Side-chain replacements in a minibinder against ferredoxin

The target was ferredoxin: MKSYRLHTFVCQGKQCSAKGSEAIHESLKEKIRDRGLKGEVKSSRSGCLGVCRETGVAGEYSPVIVVYPEGTWYRNVTIEDVDEIIEKHLKGGQPVERLLHFRLDTKTV

The starting binder had 82 residues: GRQSYETRADIGGRPYNAYVYRLPDDSVVVALWLADPNNDDASLLVQYPDGRVRELATMVEDPDLLAKHYAAAERAVERLLQ

Structure prediction before any mutation:
């Protein structure tokens, strides 16, 4: 089995689900297939990714998406953002900066 | 740099795929998902270089099955670090 170049994990925790994260995942899946990324990029649903606990305000950053292996964490993603994520990040390699919550730092070994 | 491998795991009698990635900061990511193309659920474990696990983000609710997911993720991390 071949590893994917990028793998998105769409949070399905309570706050993210209440803001439509399942539809976001389904839109990503459909567009990954339709735009020629199947086999190269995958979208999956995950449990709570824990970001909402950082602020003390439930759901402030929901919905959350994580892109691995990069470690790019997006916040406040809506279904209208899916096209930009696909074109700029998943195809173009450029994180969508306005959505960025944080990114794992690269460390020289 | 980056080190990774792919493997398979049997969890609760069902076949799963796994990615295991060592990131440049020495954290390790394990992703587990069913080998069923109609199922898009995944479990994600991130272990930081100090050994601290951020968490296993999963949609699995059954405690026995959840324990098996965690054990599979831990074995995958141990295998990478050997």
């Amino acid at each position: 089995m071949k590893s994917y170049r990028l793998h998105t994990f769409v949070c399905q925790g309570k706050q993210c689900s209440a803001k439509g994260s399942e539809a976001i995942h389904e839109s990503l899946k459909e567009k990954i297939r339709d735009r020629g990324l199947k086999g190269e990029v995958k979208s999956s649903r995950s449990g709570c990714l824990g970001v909402c606990r950082e602020t003390g305000v439930a759901g402030e950053y929901s919905p959350v998406i994580v892109v691995y292996p990069e470690g790019t964490w997006y916040r406040n993603v809506t279904i209208e953002d899916v096209d930009e994520i696909i074109e700029k990040h998943l195809k173009g390699g450029q994180p969508v900066e306005r959505l960025l919550h944080f990114r794992l730092d690269t460390k020289t070994v | 740099g980056r080190q990774s491998y792919e493997t398979r795991a049997d969890i609760g009698g069902r076949p799963y795929n796994a990615y295991v990635y060592r990131l440049p900061d020495d954290s390790v990511v394990v992703a587990l998902w069913l080998a069923d193309p109609n199922n898009d659920d995944a479990s994600l474990l991130v272990q930081y270089p100090d050994g601290r696990v951020r968490e296993l983000a999963t949609m699995v609710e059954d405690p026995d099955l959840l324990a098996k997911h965690y054990a599979a993720a831990e074995r995958a991390v141990e295998r990478l670090l050997q």

The site centred on target strand residues H7, F9, K42, S44, R45 and Y68, flanked by loops and a helix. The binder laid its own strands against this surface, while its loop residues D40 and D41 formed salt bridges with target K29 and R45, respectively. All structures and effects described here were computed, and none was confirmed by experiment. Each variant was compared with its parent sequence, the best design up to that point.

Were the binder to take on M59→V, the predicted result would be no change in binding. The loop methionine had rested against target Q12 and S46, whereas valine found no lasting partner. The pose shifted and binder Y21 reached target L104, perhaps offsetting the loss.

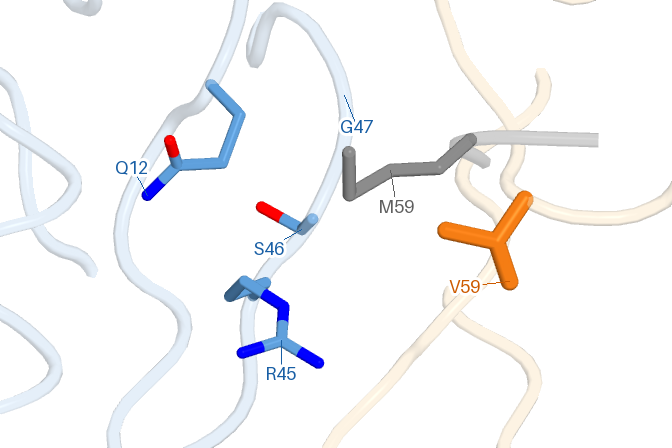
M59→V is shown with the old side chain in gray, the new one in orange, and target Q12, R45, S46 and G47 in blue. Throughout, dashed lines are the polar contacts of just the one model drawn; only those that persist from model to model count as bonds in the text.

The P24→T variant, set against the parent sequence, was an equivalent binder in the model. Threonine kept the loop's contact with target T106 and added target D105, to no evident benefit.

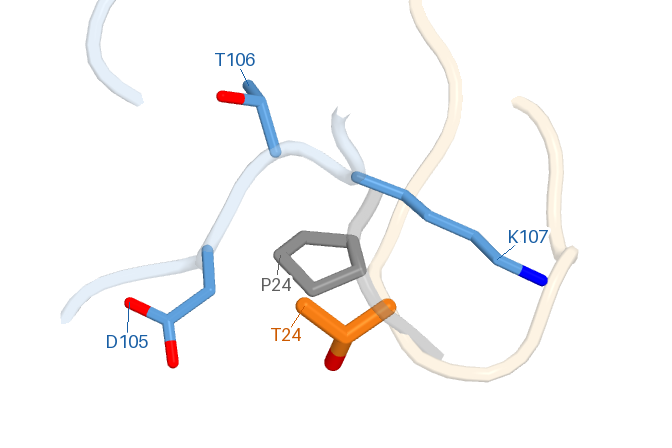
P24→T is shown beside target D105, T106 and K107, with the parent overlaid on the new pose.

Introducing P24→G was predicted to leave binding intact. Glycine gave up target T106 and only grazed target D105 in a shifted pose, suggesting that the proline ring contributed little.

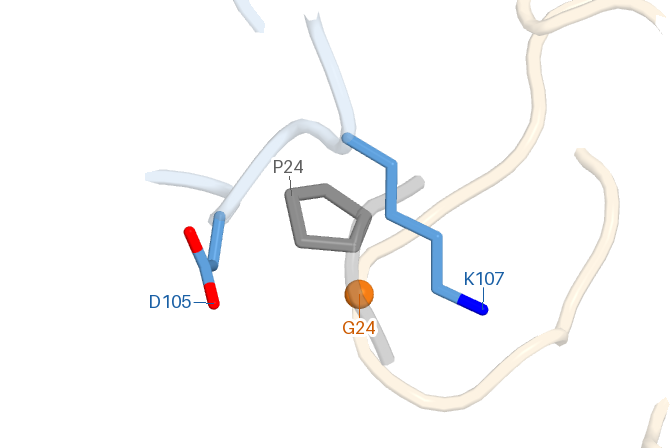
P24→G is shown beside target D105 and K107, with the parent overlaid on the new pose.

After A42→Y, the binder was expected to hold the target more loosely than the parent sequence did. This loop alanine had nestled against target F9 while its backbone hydrogen-bonded to that of target R45. The variant could not be placed reliably, so its contacts were unknown, but an aromatic ring was probably too large where the two backbones ran so close.

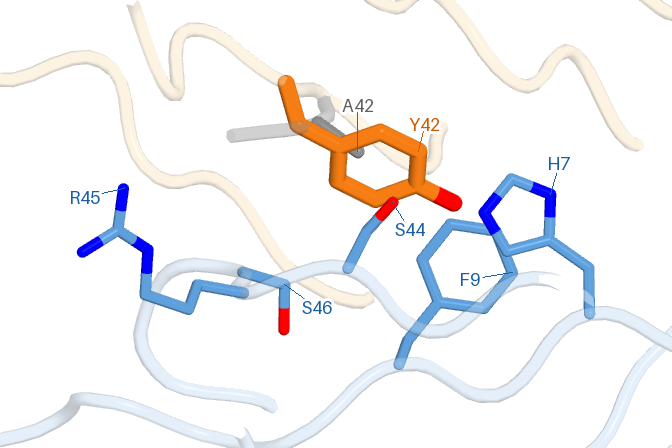
A42→Y is shown on the parent's pose, with target H7, F9, S44, R45 and S46.

Were the binder to carry D25→E, its computed binding would stay about the same. Neither acidic side chain made a persistent contact from this loop, and a new hydrogen bond from the backbone of binder N39 to target K42 brought no clear gain.

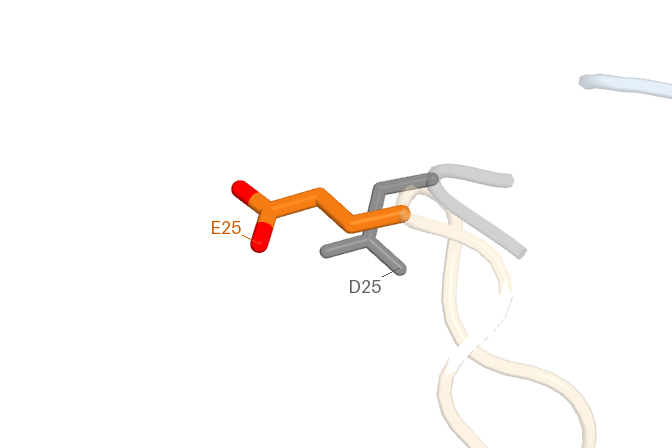
D25→E is shown with no target residue near enough to draw.

The V29→I variant was modelled as a match for the parent sequence. Both branched side chains leaned on target Y68 from the third strand. Binder L44 gained contact with target L49, and binder A57 a backbone hydrogen bond with target G47, but the extra carbon appeared merely tolerated.

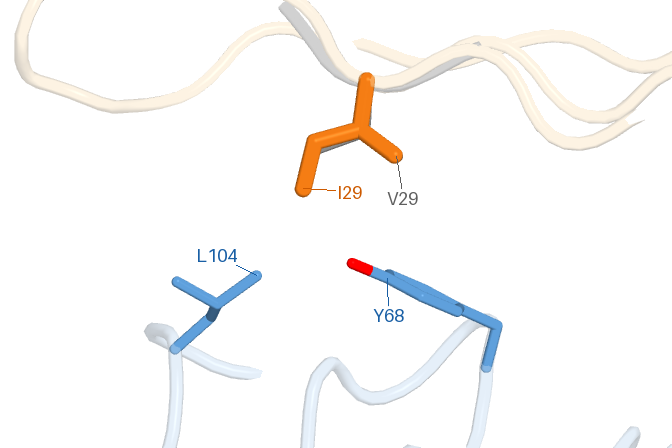
V29→I is shown with target Y68 and L104.

Introducing W33→E raised predicted binding greatly, and this variant became the parent sequence. Tryptophan, on the third strand, had lain against target Y4, H7 and K42. Glutamate instead formed a salt bridge with target K42 and a hydrogen bond to target S44, suggesting that this polar patch suited a carboxylate better than a bulky ring.

The packing nearby also changed. Binder Y21 gained target H7 and F9, and binder L23 gained target Y68, while binder L44 left target Y68 and binder M59 left target Q12. Some of the benefit may therefore have come from letting the sheet settle differently.

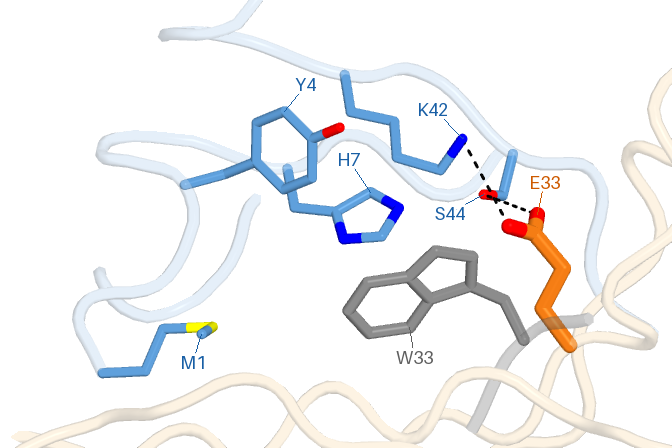
W33→E is shown with target M1, Y4, H7, K42 and S44.

After E6→M, the modelled binder held on about as tightly as the new parent. The first-strand glutamate had by now only brushed the target's first four residues. Methionine lay against target M1 and S3, with a backbone hydrogen bond to the former. Elsewhere, gains such as binder L56 against target L49 and W73 may have been balanced by lost contacts with target F9 and T106.

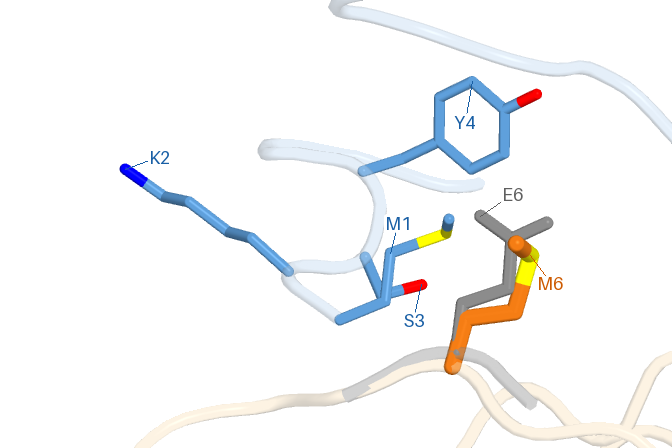
E6→M is shown with target M1, K2, S3 and Y4.

Were the binder to take on A31→L, the predicted result would be a loss of binding. Leucine touched target F9 from the third strand, as alanine had, but binder Y21 and L44 both lost contact with that ring. The larger side chain probably held its neighbours away, and a new contact between binder M59 and target R45 did not compensate.

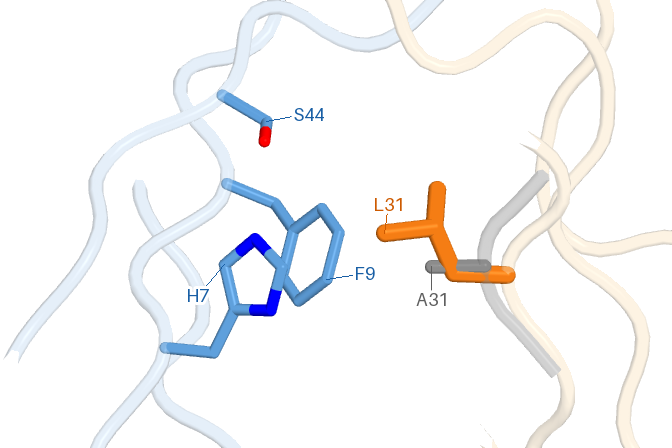
A31→L is shown with target H7, F9 and S44.

The Y5→L variant, set against the parent sequence, was a stronger binder in the prediction and was carried forward. Both residues only skimmed target M1, K2 and S3, so their own contacts did not explain the gain. Leucine may have helped seat the first strand: binder S4 now touched target S3 and hydrogen-bonded to its backbone, and binder E6 paired backbones with target M1. Binder Y21 meanwhile lost target F9.

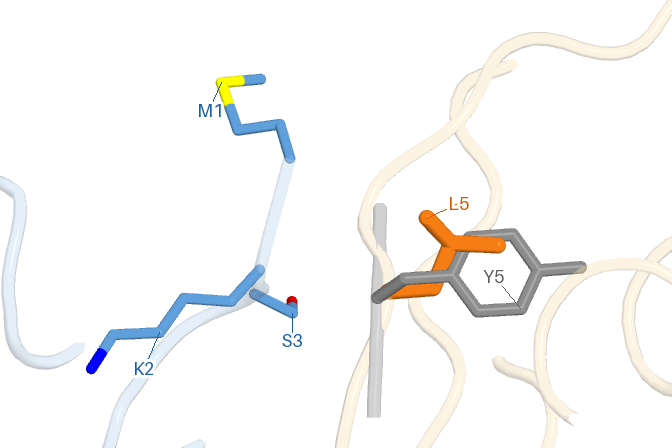
Y5→L is shown with target M1, K2 and S3.

Introducing E6→M into this new parent left computed binding intact. Methionine reproduced glutamate's backbone hydrogen bond to target M1 and its packing against target M1 and S3, adding nothing new.

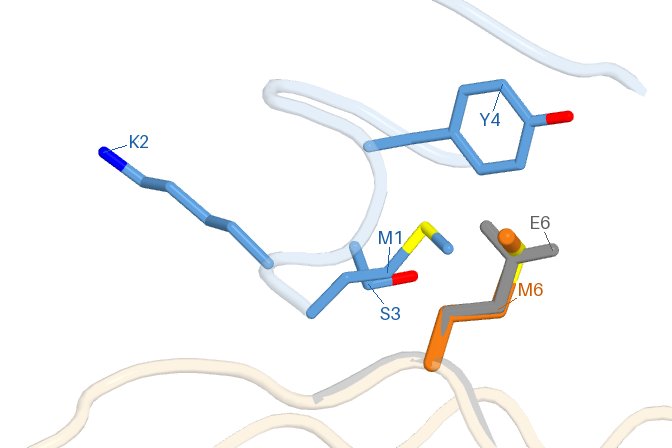
E6→M is shown in the L5 binder, with target M1, K2, S3 and Y4.

After E6→G, the binder was predicted to grip the target more loosely. The backbone bond to target M1 disappeared, position 6 kept only glancing contacts, and binder S4 lost its hold on target S3. Glycine can make the same backbone bonds as other residues, but it is flexible and forms strands poorly, which probably loosened this edge.

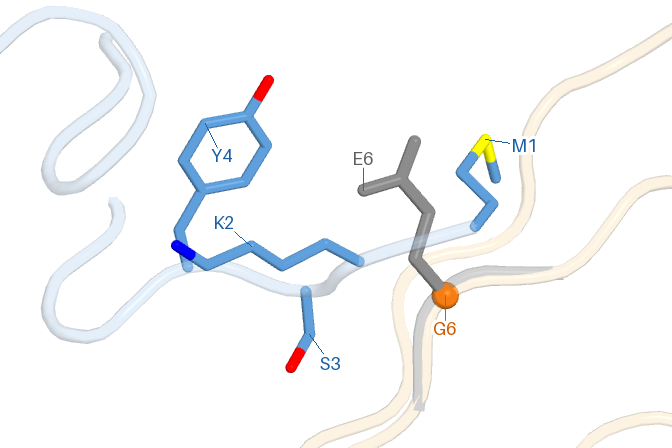
E6→G is shown with target M1, K2, S3 and Y4.

When the binder took on P49→K, the result was an improvement in predicted binding, and the variant became the parent sequence. Neither residue had a stable target contact, so the effect was presumably indirect. Proline lacks a backbone amide hydrogen and fits strands badly, and its removal may have relaxed the fourth strand. There, binder L45 gained target F9 and Y68 as binder L44 released target F9. The gain came despite the loss of two salt bridges, from binder D26 to target K107 and from binder E33 to target K42.

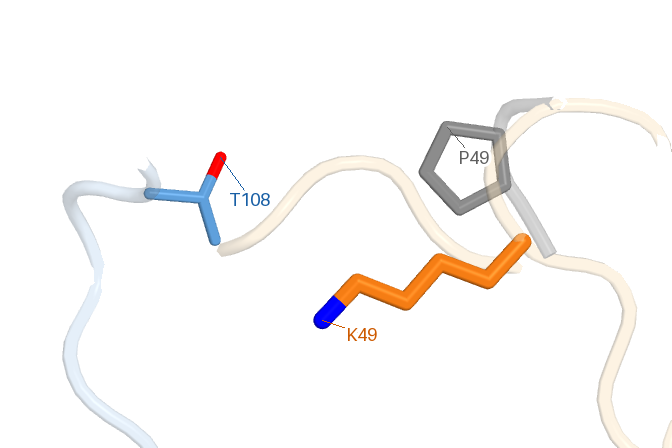
P49→K is shown with target T108.

The L23→V variant was computed to bind about as well as this parent. Leucine had spanned target Y68, P69 and L104 from the second strand, whereas the shorter valine reached only the first of these. Binder Y21 and L45 lost target Y68, while the salt bridge from binder E33 to target K42 returned, possibly in compensation.

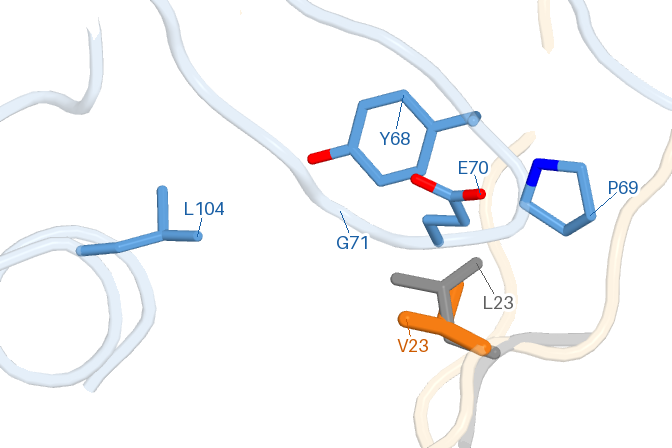
L23→V is shown with target Y68, P69, E70, G71 and L104.

Introducing E6→K was expected to preserve binding. Lysine kept the backbone bond to target M1 and the contact with target S3, and also leaned on target M1; binder E33 again paired with target K42. Since acidic, neutral and basic side chains all served where glycine did not, backbone conformation seemed to matter more here than charge.

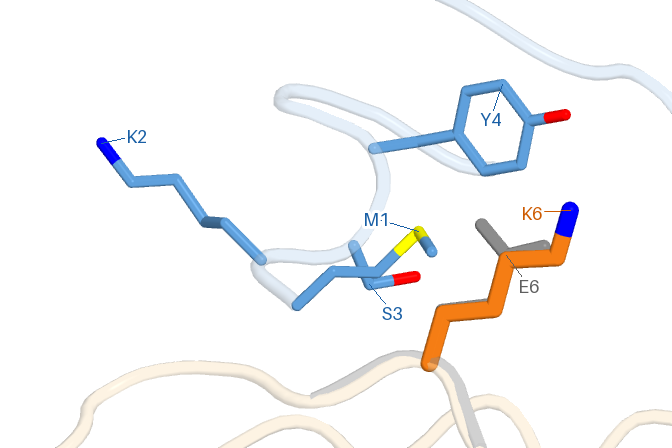
E6→K is shown with target M1, K2, S3 and Y4.

After N17→D, the predicted hold on the target was about as tight as the parent's. This second-strand position had no regular target partner in either form, which probably explained why the added charge made little difference.

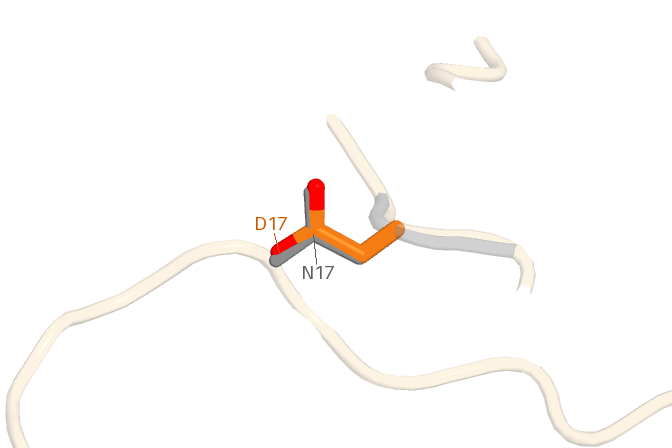
N17→D is shown with no target residue within drawing range.

Were the binder to adopt P24→R, no change in binding would be expected. Proline lay against target E70 in this parent, while arginine met target T106 and formed no salt bridge with the nearby acidic residues. Binder E33 regained its bridge to target K42, again without a net advantage.

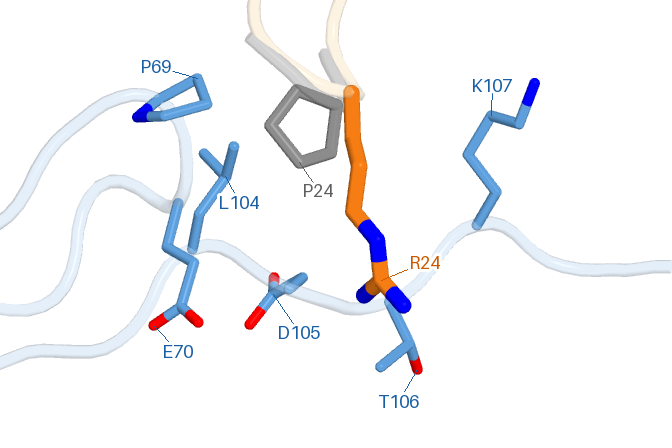
P24→R is shown with target P69, E70, L104, D105, T106 and K107.

The L23→S variant, set against the parent sequence, was predicted to be an equivalent binder. Serine exchanged leucine's nonpolar contacts for a hydrogen bond to the backbone of target P69. Binder Y21, L45 and L56 all lost target Y68, but binder P24 and D26 engaged target K107 and binder E33 bridged to target K42, so the changes may have cancelled.

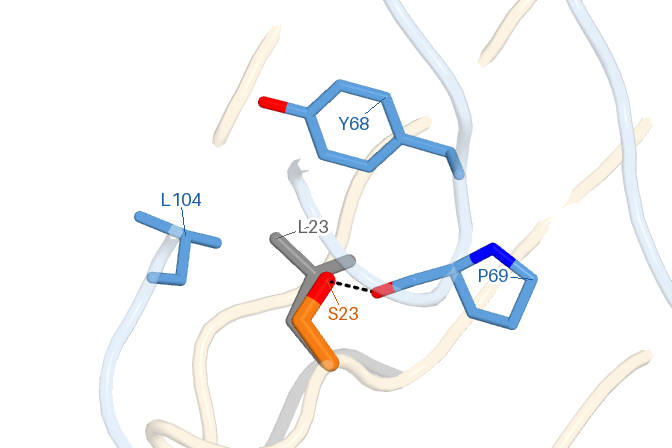
L23→S is shown with target Y68, P69 and L104.

The best design overall carried Y5→L/W33→E/P49→K, had a confidently modelled interface, and was predicted to bind far better than the start: GRQSLETRADIGGRPYNAYVYRLPDDSVVVALELADPNNDDASLLVQYKDGRVRELATMVEDPDLLAKHYAAAERAVERLLQ

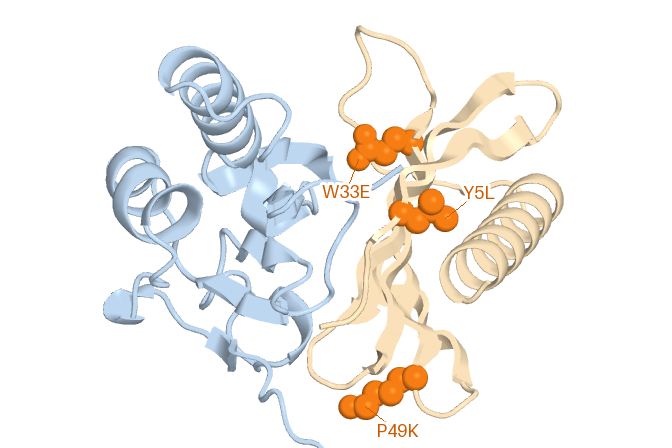
The final complex is shown with the target in pale blue, the binder in pale orange, and the side chains that differ from the start as orange spheres.

Taken together, the predictions favored a binder that covered target H7, F9 and Y68 with aromatic and aliphatic side chains, here Y19, Y21, V29, L45 and L56, while keeping small alanines at binder positions 31 and 42 beside target F9. Facing target K42 and S44, they strongly preferred glutamate to tryptophan at binder position 33, although its salt bridge came and went. Binder D40 and D41 paired with target K29 and R45 in both the starting and final designs, but were never varied.

The predictions also favored residues that seemed to support the binder's strands: leucine at 5, lysine over proline at 49, and a long side chain of any charge at 6. Binder positions 17, 23, 24, 25, 29 and 59 tolerated the replacements tried. The features to avoid were bulk at binder positions 31, 33 and 42, glycine at 6, and proline at 49.